# Design review: a nanobody against an N-acetyltransferase domain-containing protein

The target was an N-acetyltransferase domain-containing protein.

Target sequence: MLADGSHDIPPGKVVEVTTYLEMRRPPPARGGAMPEGCTIRHVTDPDPAWYRALFLRVGGADWLWFSRLRLSEAALGAAITDPGVEVYAVECQGRAEGLLELDSRDGESCELAYFGLTPALIGQGVGRALMNFAIERAFSRPITRFHVHTCQLDSPQALGFYRRAGFTPVRQSVEVSDDPRLTGDLPPEAGSHVPIFRP

Starting nanobody, numbered sequentially rather than by an antibody scheme: EVQLQESGGGLVQAGGSLRLSCAASGSISSSAIMGWYRQAPGKQREVVAVINSGKKAFYVDSVKGRFTISRDNAKNTVYLQMNSLKPEDTAVYYCNVINVRRPGSQEWGKGTLVTVSS

Folding the sequences together gives this model.
Amino acid sequence: MLADGSHDIPPGKVVEVTTYLEMRRPPPARGGAMPEGCTIRHVTDPDPAWYRALFLRVGGADWLWFSRLRLSEAALGAAITDPGVEVYAVECQGRAEGLLELDSRDGESCELAYFGLTPALIGQGVGRALMNFAIERAFSRPITRFHVHTCQLDSPQALGFYRRAGFTPVRQSVEVSDDPRLTGDLPPEAGSHVPIFRP
Amino acid sequence: EVQLQESGGGLVQAGGSLRLSCAASGSISSSAIMGWYRQAPGKQREVVAVINSGKKAFYVDSVKGRFTISRDNAKNTVYLQMNSLKPEDTAVYYCNVINVRRPGSQEWGKGTLVTVSS
């Protein structure tokens, strides 16, 4: 348990204050169809290189998403092709511009593992449409819990977006990791709003 | 929180076989990826084989056809059957468990030495 007070973080690290949210029943249906020209594609055997490129564009570059980028190619392939994992791309004008990953491997719950859009899709209703799809897909099985987590490094809109979708915050944690820009998992210019503290 | 115990390393002549095992104790996700990595002297740690909870396996090219990874989900144990061993396989072999969910973690064993003599 963290005591009250100031807790110094070693140089070379990043800190995440992570909020965990869940939904135990599907909410009443919301309006909001996918905009014309965009489709959701189920990627049934994702190529790790394709996945890394999209992951960087939707989360790594702006929000310092790094966990998938830190995996070996073999480990990433194992993760994204697990039978309980579903990978979806939002495609607009023939280009992948969004990523949705659902993880139902434990059988009783589904995790919204990754949900992200490139800047090109922000403000066009794509996020709402993709979330409606994700909710319907998650509850197509008899799960008791659909859950997601987000941290302050993510888009500042993320927490409010999940709450408006019907998720409820249930706990928090603090996580400390090696800075992915210093380990080489991300370029130094990623997440430019987050300072780098070199050892 | 997660503790990994490797066994099965040792000295073997070229062409021989070894079977490594690694039991994970503590809190481990049912969806975790289990695997084997190795580090030869003076080299970087490299993947050897990984296996997902659905038992789909991935191998580095240099061991395909010679090594077989398997897992027992009930025992949280991963195995590496190593056949037709070569001196180039000499390394410390590390068990690895990866929680690929966010926030994820990687846990490493202390390693077991495999020495293949010519």

All structures and binding effects described here were computed, not measured.

## Step 1: R102K and P103N

In the binder's CDR3, R102 lay against target H149 and formed a salt bridge with D154, while P103 rested on target E175. The R102K/P103N variant was predicted to engage the target about as strongly as the starting design, which remained the parent.

K102 held no steady contact, and N103 only brushed the target. Those particular contacts therefore seemed dispensable, perhaps because lysine preserved a positive charge near an acidic surface.

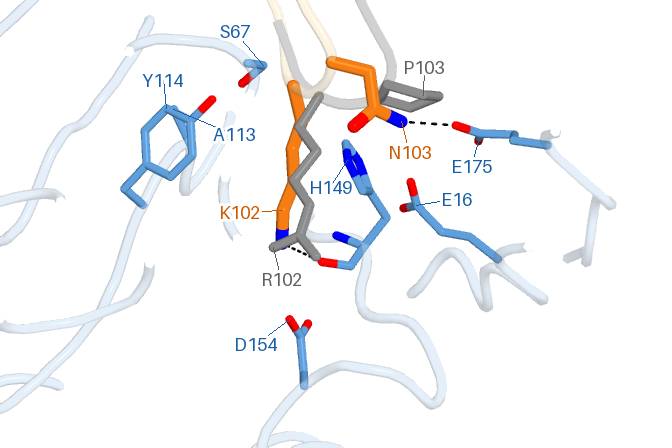
R102K and P103N near target E16, H149, D154 and E175, with old side chains in gray, new ones in orange and target residues in blue. Dashes in these pictures mark polar contacts in a single prediction; the text follows the consensus of the predictions, so the two can differ.

## Step 2: P103Y

This edit put tyrosine in place of the CDR3 proline that touched target E175. With P103Y, predicted binding stayed about where it was, and the parent was kept.

The tyrosine lay against target E16, H149 and C151 and hydrogen-bonded to D154. There appeared to be room for a large ring, but the added contacts brought no clear benefit.

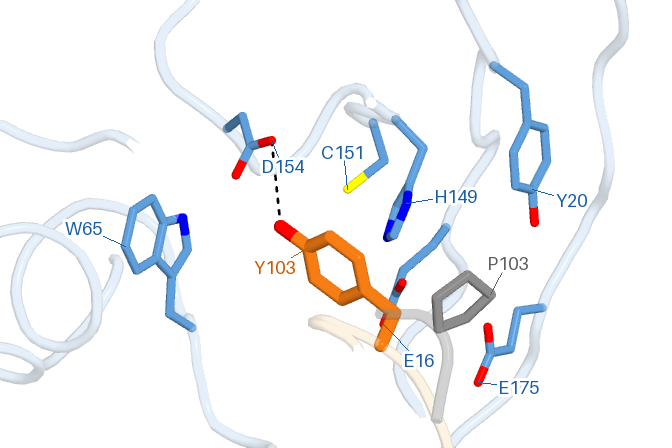
P103Y with target E16, H149, C151, D154 and E175.

## Step 3: F58L and R102M

F58 in the binder's CDR2 covered A74, G77 and A78 on a target helix, and R102 met target H149 and D154. The predicted call on F58L with R102M was sharply reduced binding, and both edits were dropped.

The variant could not be placed on the target with confidence, so its contacts were unknown. Losing the aromatic ring, the positive charge or both may have been responsible.

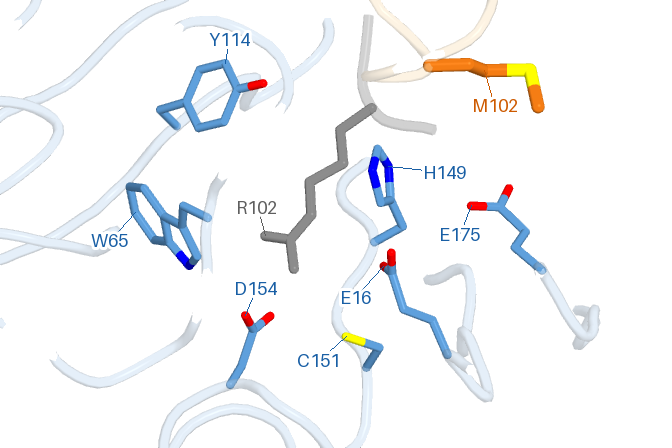
R102M, with the variant laid onto the parent's pose, near target E16, H149, D154 and E175.

## Step 4: G54N and K56V

In the binder's CDR2, G54 grazed target D82 and P83, and K56 leaned on target T81. With G54N and K56V, the complex was expected to be less stable, so the parent stood.

N54 hydrogen-bonded to target D82 and touched P83, but V56 found no steady partner. Binder S53 also lost a hydrogen bond to target D82. Competition for that aspartate or removal of the lysine could have explained the decline.

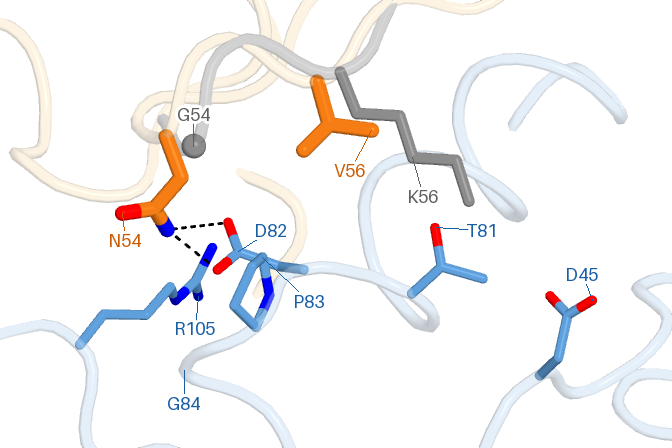
G54N and K56V with target D45, T81, D82 and P83.

## Step 5: F58Y and P103S

Binder F58 sat over target A74, G77 and A78, and binder P103 touched target E175. Carrying F58Y and P103S, the modelled complex appeared less stable than the parent's, and neither edit was kept.

Y58 retained the helix contacts and added hydrogen bonds to target T81 and the G77 backbone, whereas S103 made only glancing contact. The loss might have come from CDR3, although this pairing could not separate the edits.

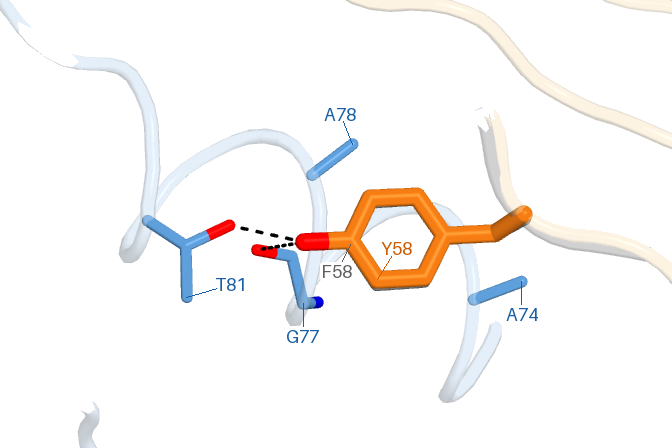
F58Y with target A74, G77, A78 and T81.

## Step 6: N52D and I98T

N52 in CDR2 hydrogen-bonded to the backbone of target A78 and lay against A78 and D82. I98 in CDR3 lightly touched target L71 and A75. The N52D/I98T variant was predicted to engage the target far less strongly than the parent and was set aside.

No reliable bound arrangement emerged. An aspartate side chain cannot donate asparagine's hydrogen bond and would put a negative charge beside target D82. That was a plausible cause, though I98T may have contributed.

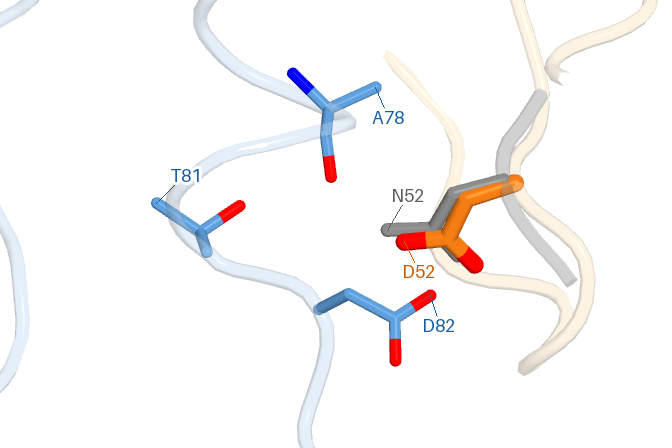
N52D with target A78, T81 and D82.

## Step 7: G104E

G104 in the binder's CDR3 had no steady contact with the target. With G104E, predicted binding got better, and this variant became the parent.

E104 formed a salt bridge with target R68, suggesting that the gain came from pairing with a nearby positive charge. Other contacts shifted too: binder R102 gained a hydrogen bond to target H149, while binder V100 lost its backbone hydrogen bond to target R68.

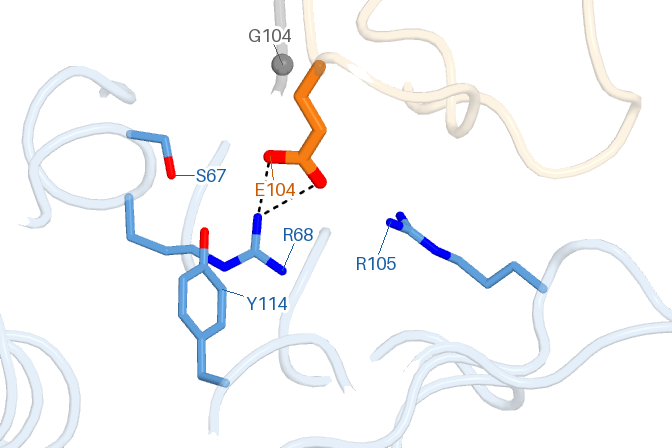
G104E with target S67, R68, R105 and Y114.

## Step 8: F58L and R102N

In the new parent, F58 still covered target A74, G77 and A78, and R102 touched and hydrogen-bonded to target H149. The prediction for F58L with R102N was reduced binding, so the parent was retained.

L58 reached the same helix residues as phenylalanine had, but N102 only skimmed target Y20. This pointed toward the missing arginine, without excluding a cost from the smaller side chain at binder position 58.

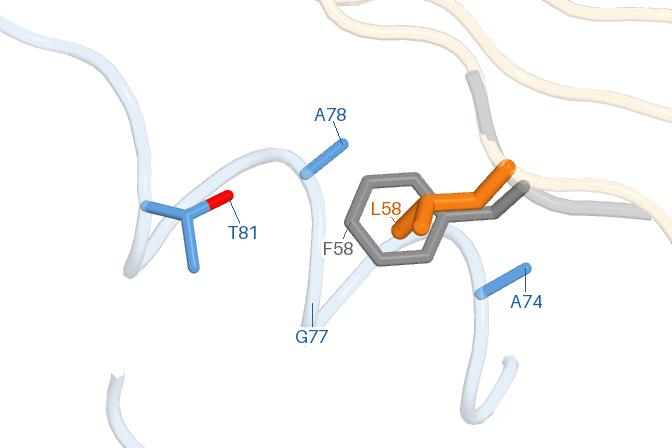
F58L with target A74, G77, A78 and T81.

## Step 9: S31T and K56R

S31 in CDR1 rested against target R105 and hydrogen-bonded to its backbone. K56 in CDR2 formed a salt bridge with target D45. Once the binder acquired S31T and K56R, the complex was expected to be more stable, and both joined G104E in the parent.

T31 stayed against target R105, now hydrogen-bonding through its own backbone. R56 kept the bridge to target D45 and also lay along T81. Binder R101 gained a salt bridge with target D103, while binder E104 lost its bridge to target R68. Arginine's reach or threonine's extra methyl group may have helped, but neither edit was tried alone.

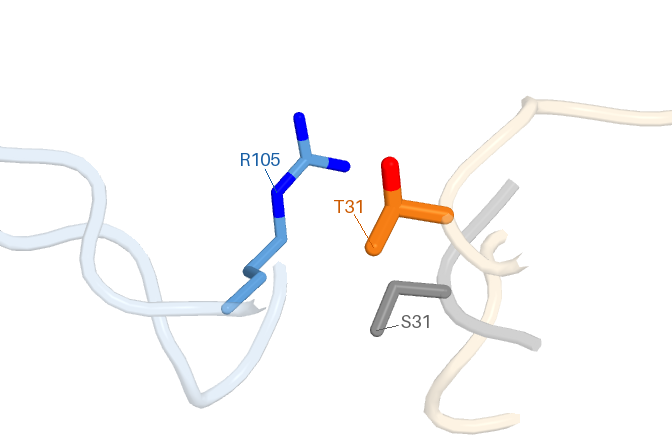
S31T with target R105.

## Step 10: T31D and R102Q

Binder T31 contacted target R105. Binder R102 by now formed salt bridges with target E16 and E175, hydrogen-bonded to T18 and lay against H149. Carrying T31D and R102Q, the modelled complex appeared far less stable than the parent's, and the pair was discarded.

D31 formed a salt bridge with target R105 but also sat near the like charge of target D103. Q102 had no lasting contact. Both edits made the binder more negative near acidic target residues, a likely reason for the loss.

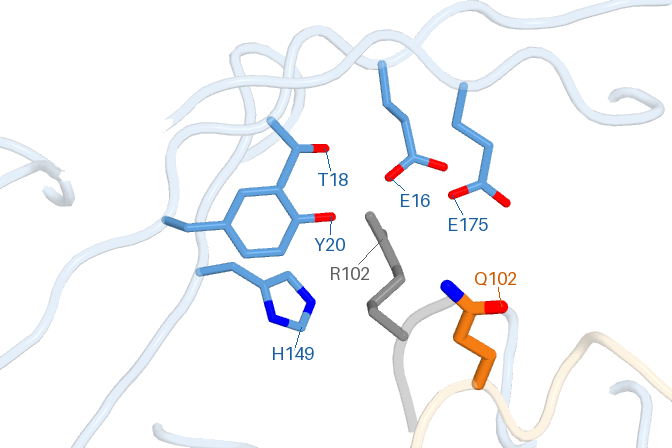
R102Q with target E16, T18, Y20, H149 and E175.

## Step 11: V100P

V100 in CDR3 made only faint contact with target R68, L71, A79 and R105. The V100P variant was predicted to engage the target less strongly than the parent, so valine stayed.

P100 settled against target L71 and A79 and made a backbone hydrogen bond to R68. However, binder R102 lost its contacts with target E16, T18 and H149. Proline's constrained backbone may have improved the local fit at the expense of the rest of the loop.

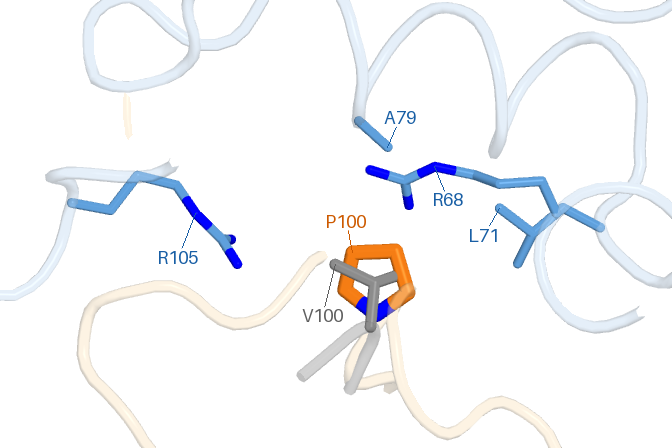
V100P with target R68, L71, A79 and R105.

## Step 12: S53Y and R102I

S53 in CDR2 hydrogen-bonded to target D82, and R102 in CDR3 engaged target E16, T18, H149 and E175. With S53Y and R102I, predicted binding got much worse, and the parent was unchanged.

Y53 bonded to target D82 through its backbone. I102 lay against target Y20 and H149 but could form no salt bridges. Nonpolar contact probably did not replace the charge, though the bulky tyrosine could also have been costly.

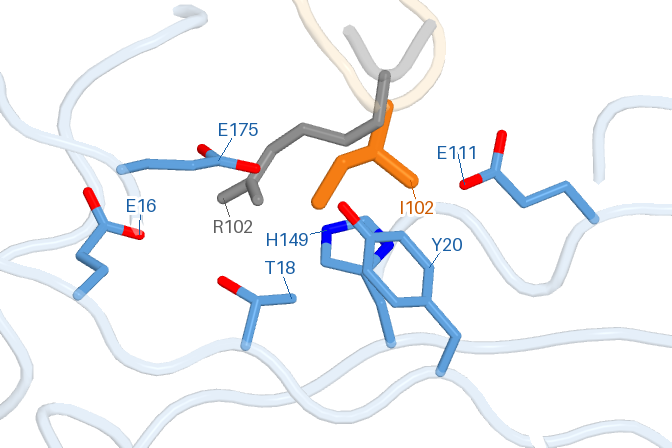
R102I with target E16, T18, Y20, H149 and E175.

## Step 13: P103S

In this parent, P103 had no steady contact with the target. The predicted call on P103S alone was reduced binding, and proline was kept.

S103 only grazed target S67 and E175, while salt bridges disappeared between binder R101 and target D103 and between binder R102 and target E16. Serine seemed to unsettle the neighbouring arginines. Lost proline rigidity was an incomplete explanation, since variants with tyrosine or asparagine here had matched the starting design.

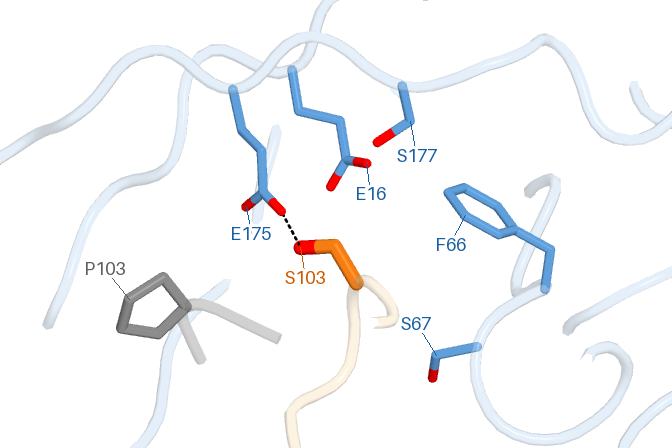
P103S, with the parent laid onto the new pose, near target E16, S67 and E175.

## Step 14: S29D and P103S

Neither S29 in CDR1 nor P103 in CDR3 touched the target consistently. With S29D and P103S, the complex was expected to be less stable, and neither was carried forward.

D29 found no steady partner. S103 hydrogen-bonded to target E175, but binder R102 lost its contacts with target E16, T18 and H149. The result resembled P103S alone, with no sign of a rescue by S29D.

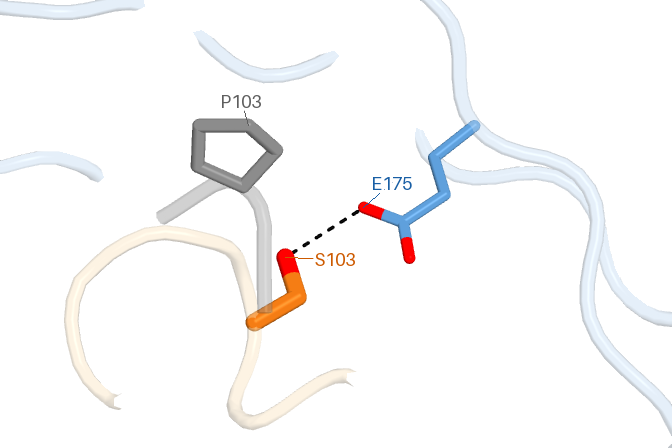
P103S, with the parent laid onto the new pose, beside target E175.

## Step 15: I98L and P103S

In the binder's CDR3, I98 rested on target L71, while P103 had no steady partner. Carrying I98L and P103S, the modelled complex appeared less stable than the parent's, and the parent stood.

L98 only brushed target L71 and A75, and S103 scarcely reached target E175. Binder R102 lost its bonds to target E16 and T18, and framework Y37 lost its hydrogen bond to target S72. P103S could have accounted for the decline, leaving the effect of I98L uncertain.

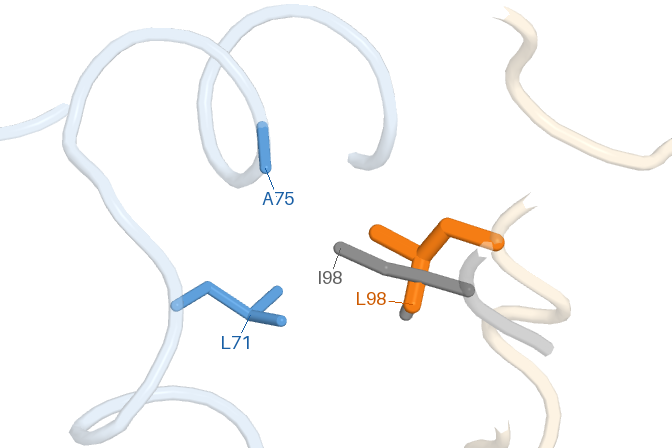
I98L with target L71 and A75.

## The design with S31T, K56R and G104E

The best design came from step 9 and carried S31T, K56R and G104E. It was predicted to bind far better than the starting nanobody, and its interface was modelled with confidence.

Final sequence: EVQLQESGGGLVQAGGSLRLSCAASGSISSTAIMGWYRQAPGKQREVVAVINSGKRAFYVDSVKGRFTISRDNAKNTVYLQMNSLKPEDTAVYYCNVINVRRPESQEWGKGTLVTVSS

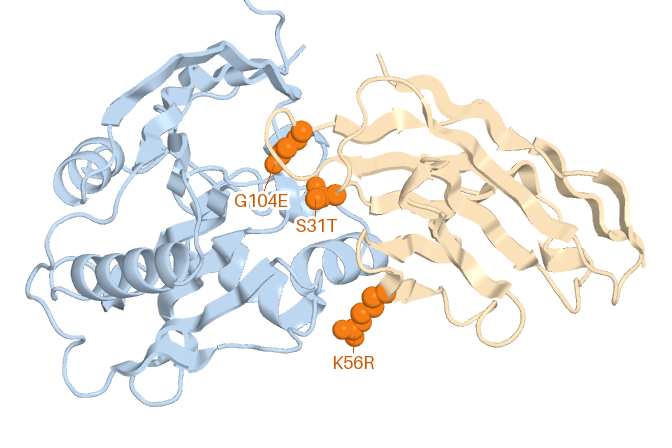
The whole final complex, with the target in pale blue, the binder in pale orange and the side chains of S31T, K56R and G104E as orange spheres.

## What the predictions favored

The predictions favored positive charge in CDR3, facing the target's acidic residues. Binder R101, which was never edited, paired with target D103, D106 and E111, and binder R102 paired with target E16 and E175. Lysine at 102 was tolerated in an early variant. Every variant with a neutral residue there fared worse, although each carried a second edit. Glutamate at binder position 104 was the only edit to help on its own, and it ended up hydrogen-bonded to target S67 rather than bridged to R68.

Along the target helix around A74 to A79, the best model placed the nonpolar binder side chains I33, V50 and F58, with I98 on nearby target L71. Neutral hydrogen-bonding groups at binder N52 and S53 met the target's A78 backbone and D82. Binder T31 and R56 were favored as a pair, the first against target R105 and the second reaching target D45 and T81.

The predictions argued against V100P and P103S, each unfavorable alone, and against removing the charge at binder position 102. Paired edits gave weaker grounds for avoiding aspartate at binder positions 31 and 52, tyrosine at 53, asparagine at 54, valine at 56 and leucine at 58. New local contacts did not improve predicted binding when they came at the expense of those made by binder R102.